User: How can a nanobody grip a helix rich in alanine, flanked by aromatic rings and exposed backbone? The site is on the BRCT domain of Arabidopsis thaliana At4g02110.

Target: FQDQEHEPKFFIVSGPRSQRNEYQQIIRRLKGKCCRDSHQWSYQATHFIAPEIRRTEKFFAAAASGSWILKTDYVADSKEAGKLLQEEPYEW

Starting nanobody: QLQLVESGGGLVQAGGSLRLSCTASGSTAIMGWFRQGPGKEREFVAVINVDSGGTYYVDSVKGRFTISRDNAKNTLYLQMNSLKSEDTAVYYCAAVRPGERGKRYWGKGTRVTVSS

Predicted complex (target, then binder):
Amino acid sequence: FQDQEHEPKFFIVSGPRSQRNEYQQIIRRLKGKCCRDSHQWSYQATHFIAPEIRRTEKFFAAAASGSWILKTDYVADSKEAGKLLQEEPYEW
Amino acid sequence: QLQLVESGGGLVQAGGSLRLSCTASGSTAIMGWFRQGPGKEREFVAVINVDSGGTYYVDSVKGRFTISRDNAKNTLYLQMNSLKSEDTAVYYCAAVRPGERGKRYWGKGTRVTVSS
Repeated sequence: FQDQEHEPKFFIVSGPRSQRNEYQQIIRRLKGKCCRDSHQWSYQATHFIAPEIRRTEKFFAAAASGSWILKTDYVADSKEAGKLLQEEPYEW
Repeated sequence: QLQLVESGGGLVQAGGSLRLSCTASGSTAIMGWFRQGPGKEREFVAVINVDSGGTYYVDSVKGRFTISRDNAKNTLYLQMNSLKSEDTAVYYCAAVRPGERGKRYWGKGTRVTVSS
């Protein structure tokens, strides 16, 4: 059995600019992909990282497209682990 | 596996109306509409939570588009009123199954052309 629809991990990071830049650097070092402009949503995104839930277009687009919607701890803990962790414990 | 089949696209004059449908082959938790206009990336339009009935629309379609669902037919609708040329796009149905995270289902799309 195999998952033939497995997509690469493509992240959109929400929040203040300095925090977004820090987390994007971490994600890239861990071989994840980030959108260049993290305040815009992309239909290719698989992960939406947010410090809080707001009823925004980006949040609802992520929800409607089946993206993971994760706390920022996901990035911090993945840095400590040296790898991108499993998503489930970090869901909002 | 979930299959989504859109229908209802066509050619319509500006100011006109059109209703899109999307039938799902199985249970869904969230359903929504996206669209891709000429030379643009696919963009979000509207979403409905199947259980709560809660909805959200992008600002550009608020007051003109209505998302709804017929639970008995497992069918999602998008009623589009007061259509504008910028609404011209291929409209895609999207869905998320109950209990699945990080997995996406898309329809093949239905084309809407708004002529002036």

Advisor: It has to cover nonpolar surface while satisfying the polar groups it buries. The structures and binding outcomes here are all computer predictions, not measurements. Numbering is sequential along each chain, not by an antibody scheme, and residues are the nanobody's unless marked as the target's.

User: The first trial is R104→K. Arginine hydrogen-bonds to the backbone of target Y43 and A45 and rests against target T46. What happens?

Advisor: Predicted binding is stronger, so this becomes the template, the best design so far and the base for further swaps. Lysine bonds to target S67 and the backbone of target A45 and S65. Its compact amine may fit these oxygens better.

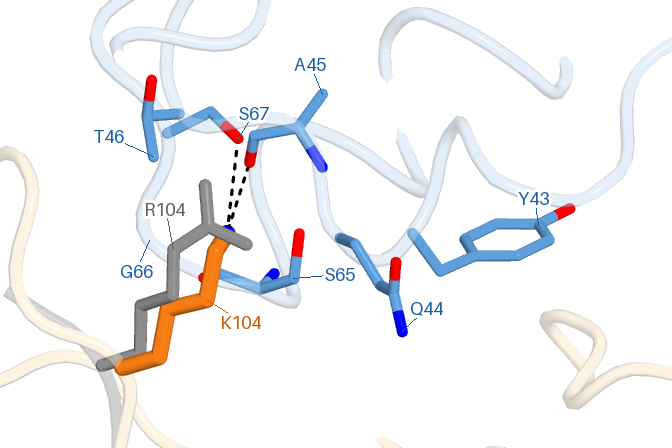
R104→K near target Y43, A45, S65 and S67, with the old side chain gray, the new orange and target residues blue. Throughout, dashed lines are the polar contacts of just the one model drawn; some don't hold up in repeat predictions, and the text doesn't count them.

User: And Y56→D? Tyrosine lies against target T56, E57 and F60, bonding to that glutamate's backbone.

Advisor: Predicted binding is far weaker. Aspartate touches target F60 and forms a salt bridge with target R55, which apparently cannot replace the ring's broad coverage.

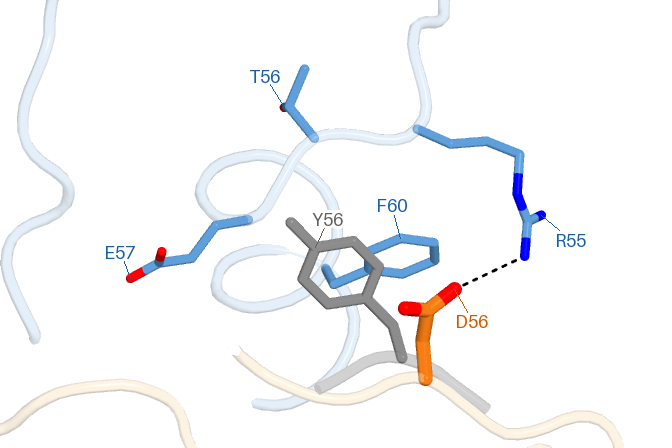
Y56→D beside target R55, T56, E57 and F60.

User: What about G54→S, where glycine has no lasting contact?

Advisor: Predicted binding is about the same, so glycine stays. Serine only grazes target R55.

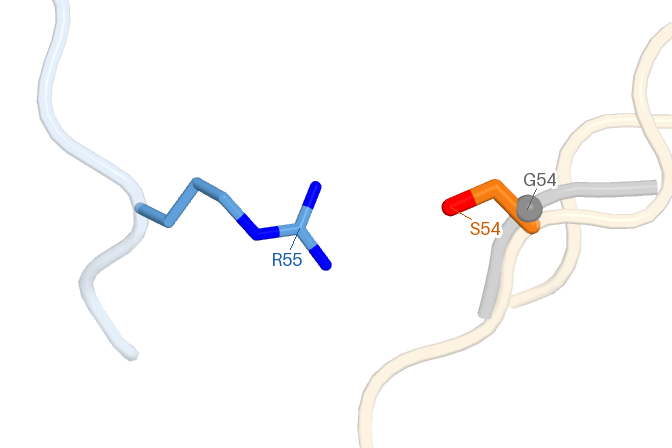
G54→S near target R55.

User: S52 also lacks a stable contact. What does S52→D do?

Advisor: It leaves predicted binding essentially unchanged and is not kept. Aspartate finds no partner either.

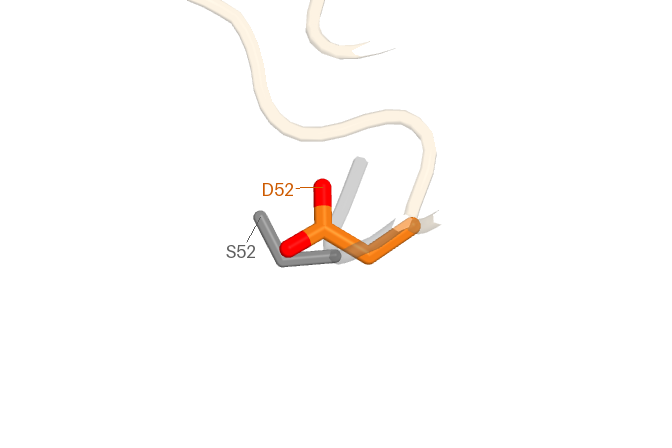
S52→D, with no target residue close enough to draw.

User: How does Y56→W fare, replacing the ring against target T56, E57 and F60?

Advisor: Predicted binding holds level, and tyrosine stays. Tryptophan covers the same residues without the hydrogen bond, suggesting that aromatic packing matters most here.

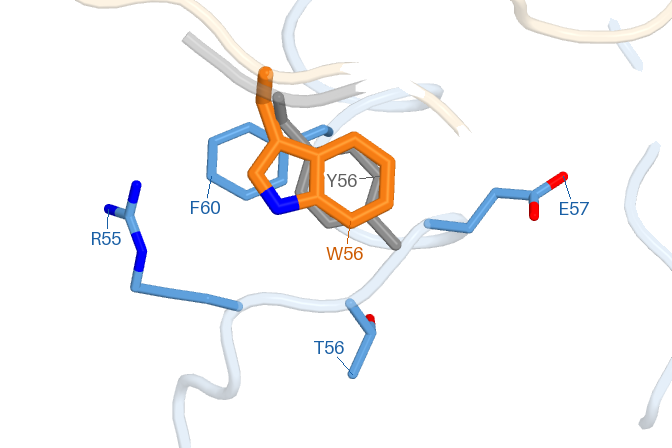
Y56→W beside target T56, E57 and F60.

User: Next come E100→Q and G102→W together. E100 has no persistent contact, while G102 makes a backbone hydrogen bond with target G66.

Advisor: The pair gives stronger predicted binding and enters the template. Q100 remains free, W102 trades the backbone bond for packing against target W68, and K104 gains a bond to the backbone of target G66. Ring contact plausibly helps, though this trial cannot separate the swaps.

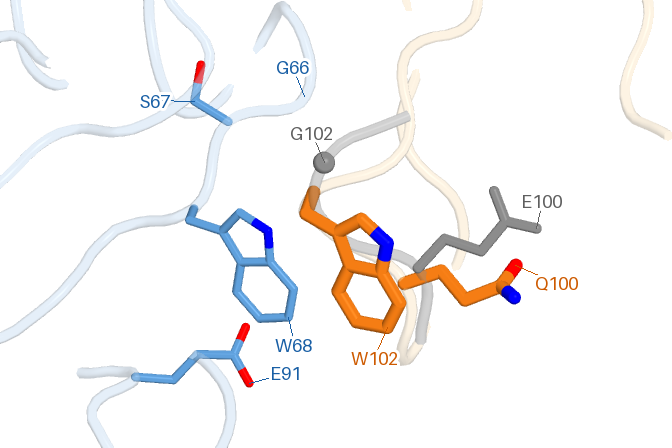
E100→Q and G102→W, with target G66, W68 and E91.

User: V96 just brushes target A63 through G66. What about V96→I?

Advisor: Predicted binding is much weaker, and no reliable bound arrangement emerges. There may be no room for even one more carbon.

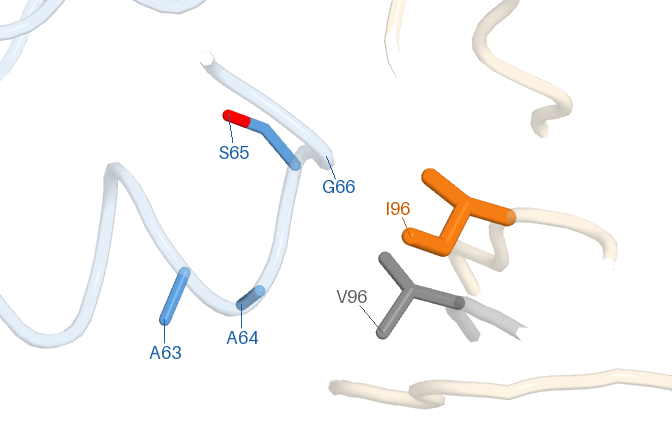
V96→I near target A63 through G66.

User: What if W102→G and K104→R are combined? W102 meets target W68, and K104 bonds to the backbone of target A45, S65 and G66.

Advisor: Predicted binding is weaker. Glycine regains its bond with target G66, and arginine bonds to the backbone of target Y43. Losing either the ring contact or lysine's bonds could be responsible.

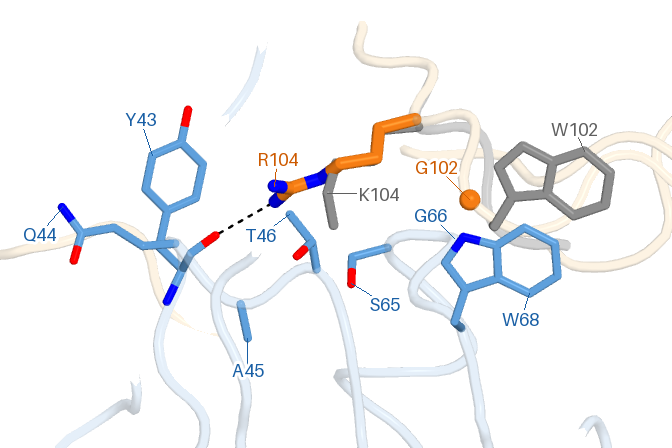
W102→G and K104→R, with target Y43, A45, G66 and W68.

User: And I30→V with R101→L? I30 covers target A63 and A64, and R101 pairs backbone to backbone with target S67.

Advisor: Together they make predicted binding far weaker. The nanobody's placement is uncertain, so contacts cannot show which swap is at fault.

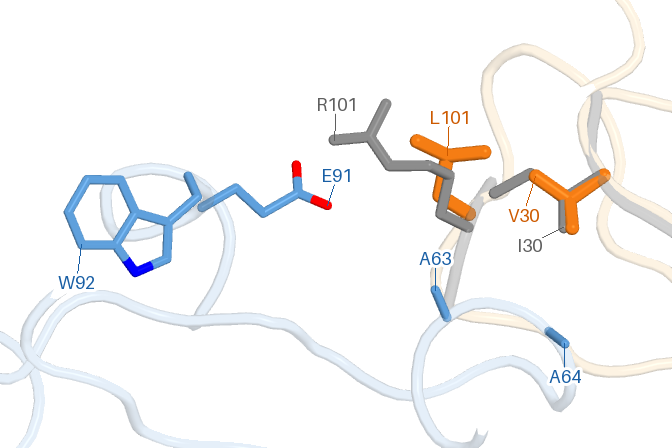
I30→V and R101→L laid onto the earlier pose, with target A63, A64, E91 and W92.

User: What does V96→Y do to valine's light touch on target A63 through G66?

Advisor: Predicted binding is far weaker, without a dependable pose. Both larger replacements fare badly, consistent with a tight space.

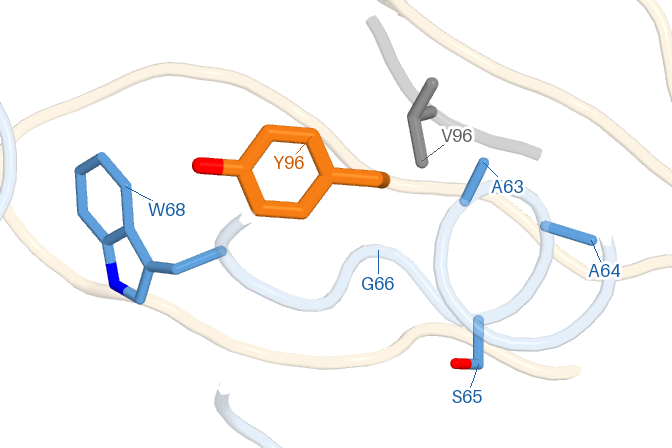
V96→Y near target A63 through G66 and W68.

User: How about K104→T? Besides bonding to target backbone, lysine leans on target T46 and G66.

Advisor: Much weaker binding is predicted, and the pose is unresolved. Threonine is uncharged and probably too short to reach those backbone oxygens.

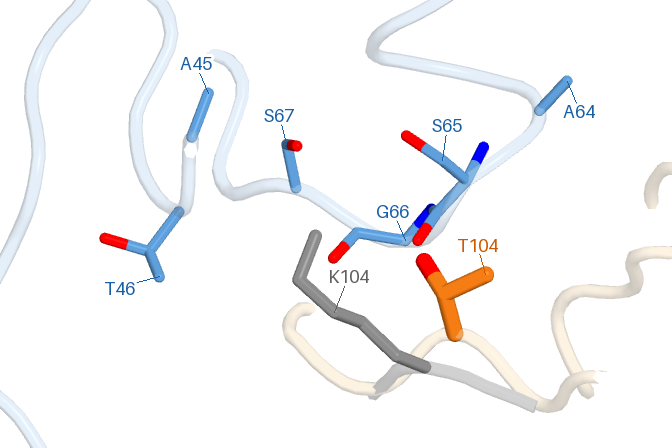
K104→T laid onto the earlier pose, with target A45, T46, S65 and G66.

User: And W102→G alone, at the contact with target W68?

Advisor: Predicted binding is weaker. Glycine bonds to target G66 again, while K104 loses its hold there. Since Q100 is still present, this isolates a benefit from tryptophan.

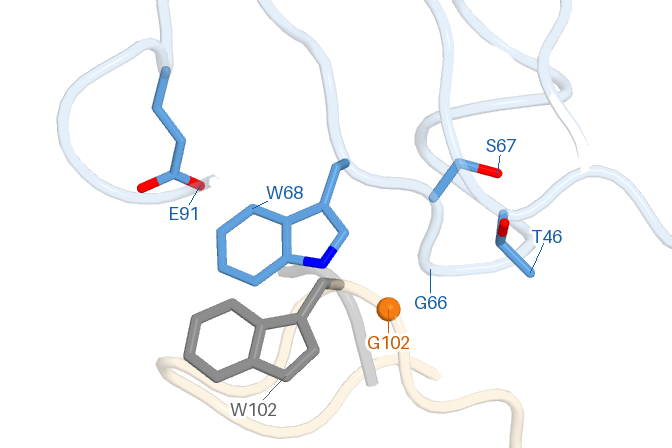
W102→G near target G66 and W68.

User: What if that ring against target W68 gives way to isoleucine, W102→I?

Advisor: Predicted binding becomes far weaker. Isoleucine still touches target W68, but K104 loses its bond to target G66. The branched side chain may offer neither tryptophan's flat face nor glycine's flexibility.

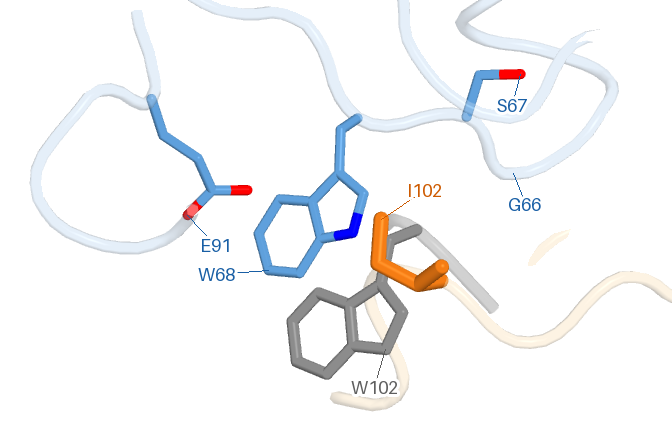
W102→I near target G66, S67 and W68.

User: How does S52→D fare on the current template, where serine still has no regular partner?

Advisor: This time predicted binding is stronger, and D52 joins the template. Aspartate makes no lasting contact, so the contacts do not explain the gain.

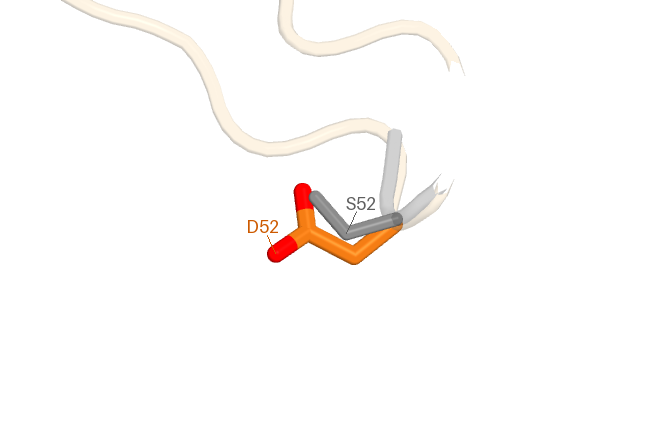
S52→D, with no target residue within drawing range.

User: What about Y56→R with K104→L? Y56 covers target T56, E57 and F60, while K104 bonds to the backbone of target A45 and G66 and rests on target T46.

Advisor: The two swaps leave predicted binding far weaker, with no trustworthy pose from which to read new contacts. Losing the ring at 56 or the amine at 104 could each be costly, but their effects cannot be separated here.

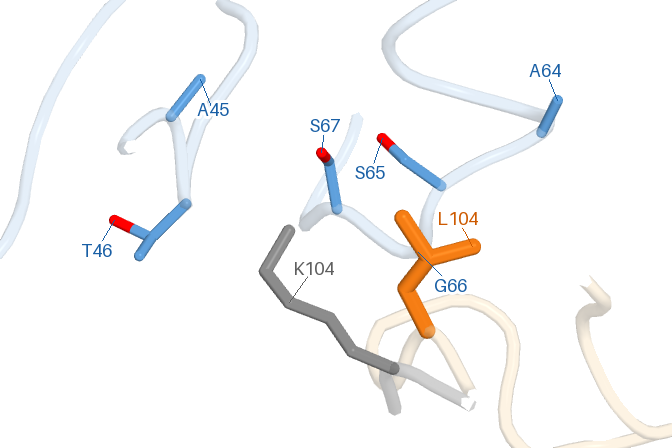
K104→L laid onto the earlier pose, with target A45, T46 and G66.

User: K103 only skims target G66. What about K103→R?

Advisor: Predicted binding hardly moves, and lysine stays. Arginine keeps the same charge and the same marginal contact.

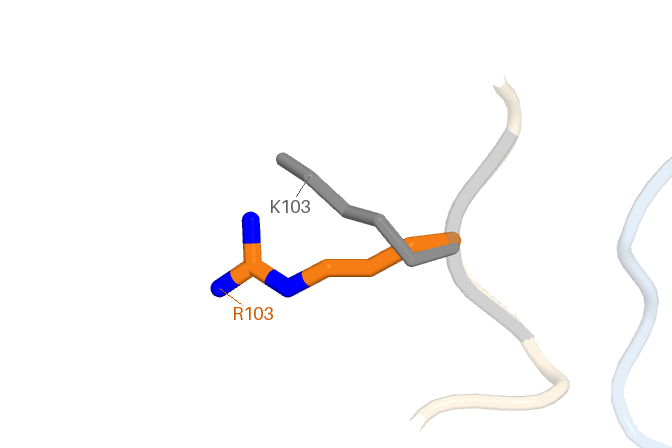
K103→R, with no target residue near enough to show.

User: Next are I30→F and W102→Y. I30 sits against target A63 and A64, and W102 against target W68.

Advisor: The combination has weaker predicted binding. Tyrosine still meets target W68, while phenylalanine retains only target A63. Extra bulk at 30 or the smaller ring at 102 could explain it.

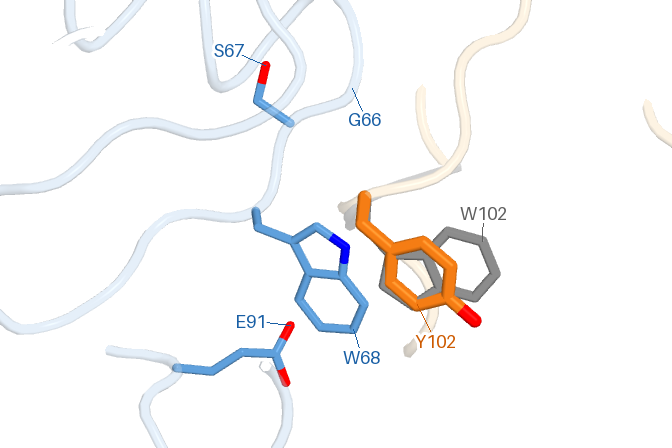
W102→Y near target G66, S67 and W68.

User: With D52 in place, what does W102→I do at the contact with target W68?

Advisor: Predicted binding is again far weaker. Isoleucine keeps that contact, but R101 loses its bonds to target S67 and W92, and K104 exchanges target A45 for target S67. Position 102 seems to influence how its whole loop sits.

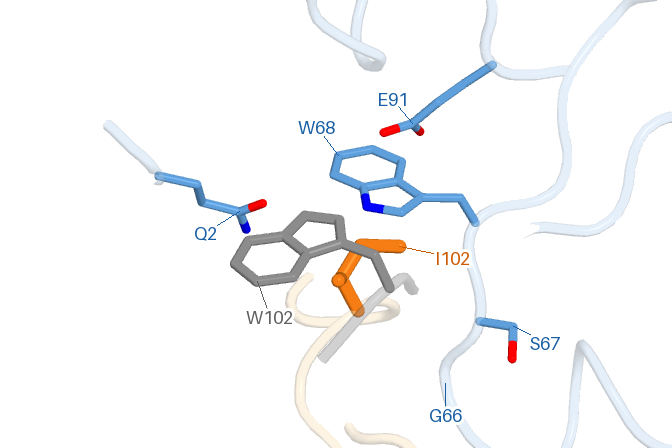
W102→I with target Q2, S67, W68 and E91.

User: Which design is best overall?

Advisor: The template carrying S52→D, E100→Q, G102→W and R104→K, whose predicted binding is far stronger than the starting design's.

Final sequence: QLQLVESGGGLVQAGGSLRLSCTASGSTAIMGWFRQGPGKEREFVAVINVDDGGTYYVDSVKGRFTISRDNAKNTLYLQMNSLKSEDTAVYYCAAVRPGQRWKKYWGKGTRVTVSS

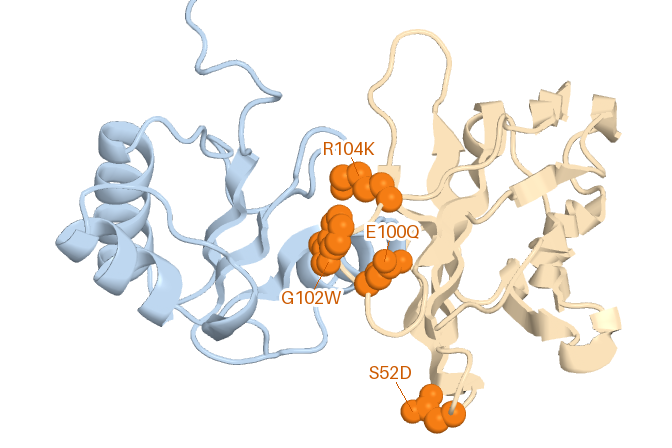
The final complex, target pale blue and nanobody pale orange, with side chains that differ from the start as orange spheres.

User: What does this target want from a binder?

Advisor: The predictions favor a nonpolar face, made of I30, F34, F44 and V47, over target F60, A61, A63 and A64, with W106 against target W41, Y43 and S65. Of these, only I30 is varied, and never alone. Around that face, they favor an aromatic ring at 56, tryptophan at 102 against target W68, and lysine at 104 reaching the backbone of target A45 and G66. Aspartate at 52 helps in only one background, and Q100 has no demonstrated benefit of its own. They argue against enlarging V96, shortening K104 to threonine, putting isoleucine or glycine at 102, or trading the ring at 56 for aspartate, even when it forms a salt bridge.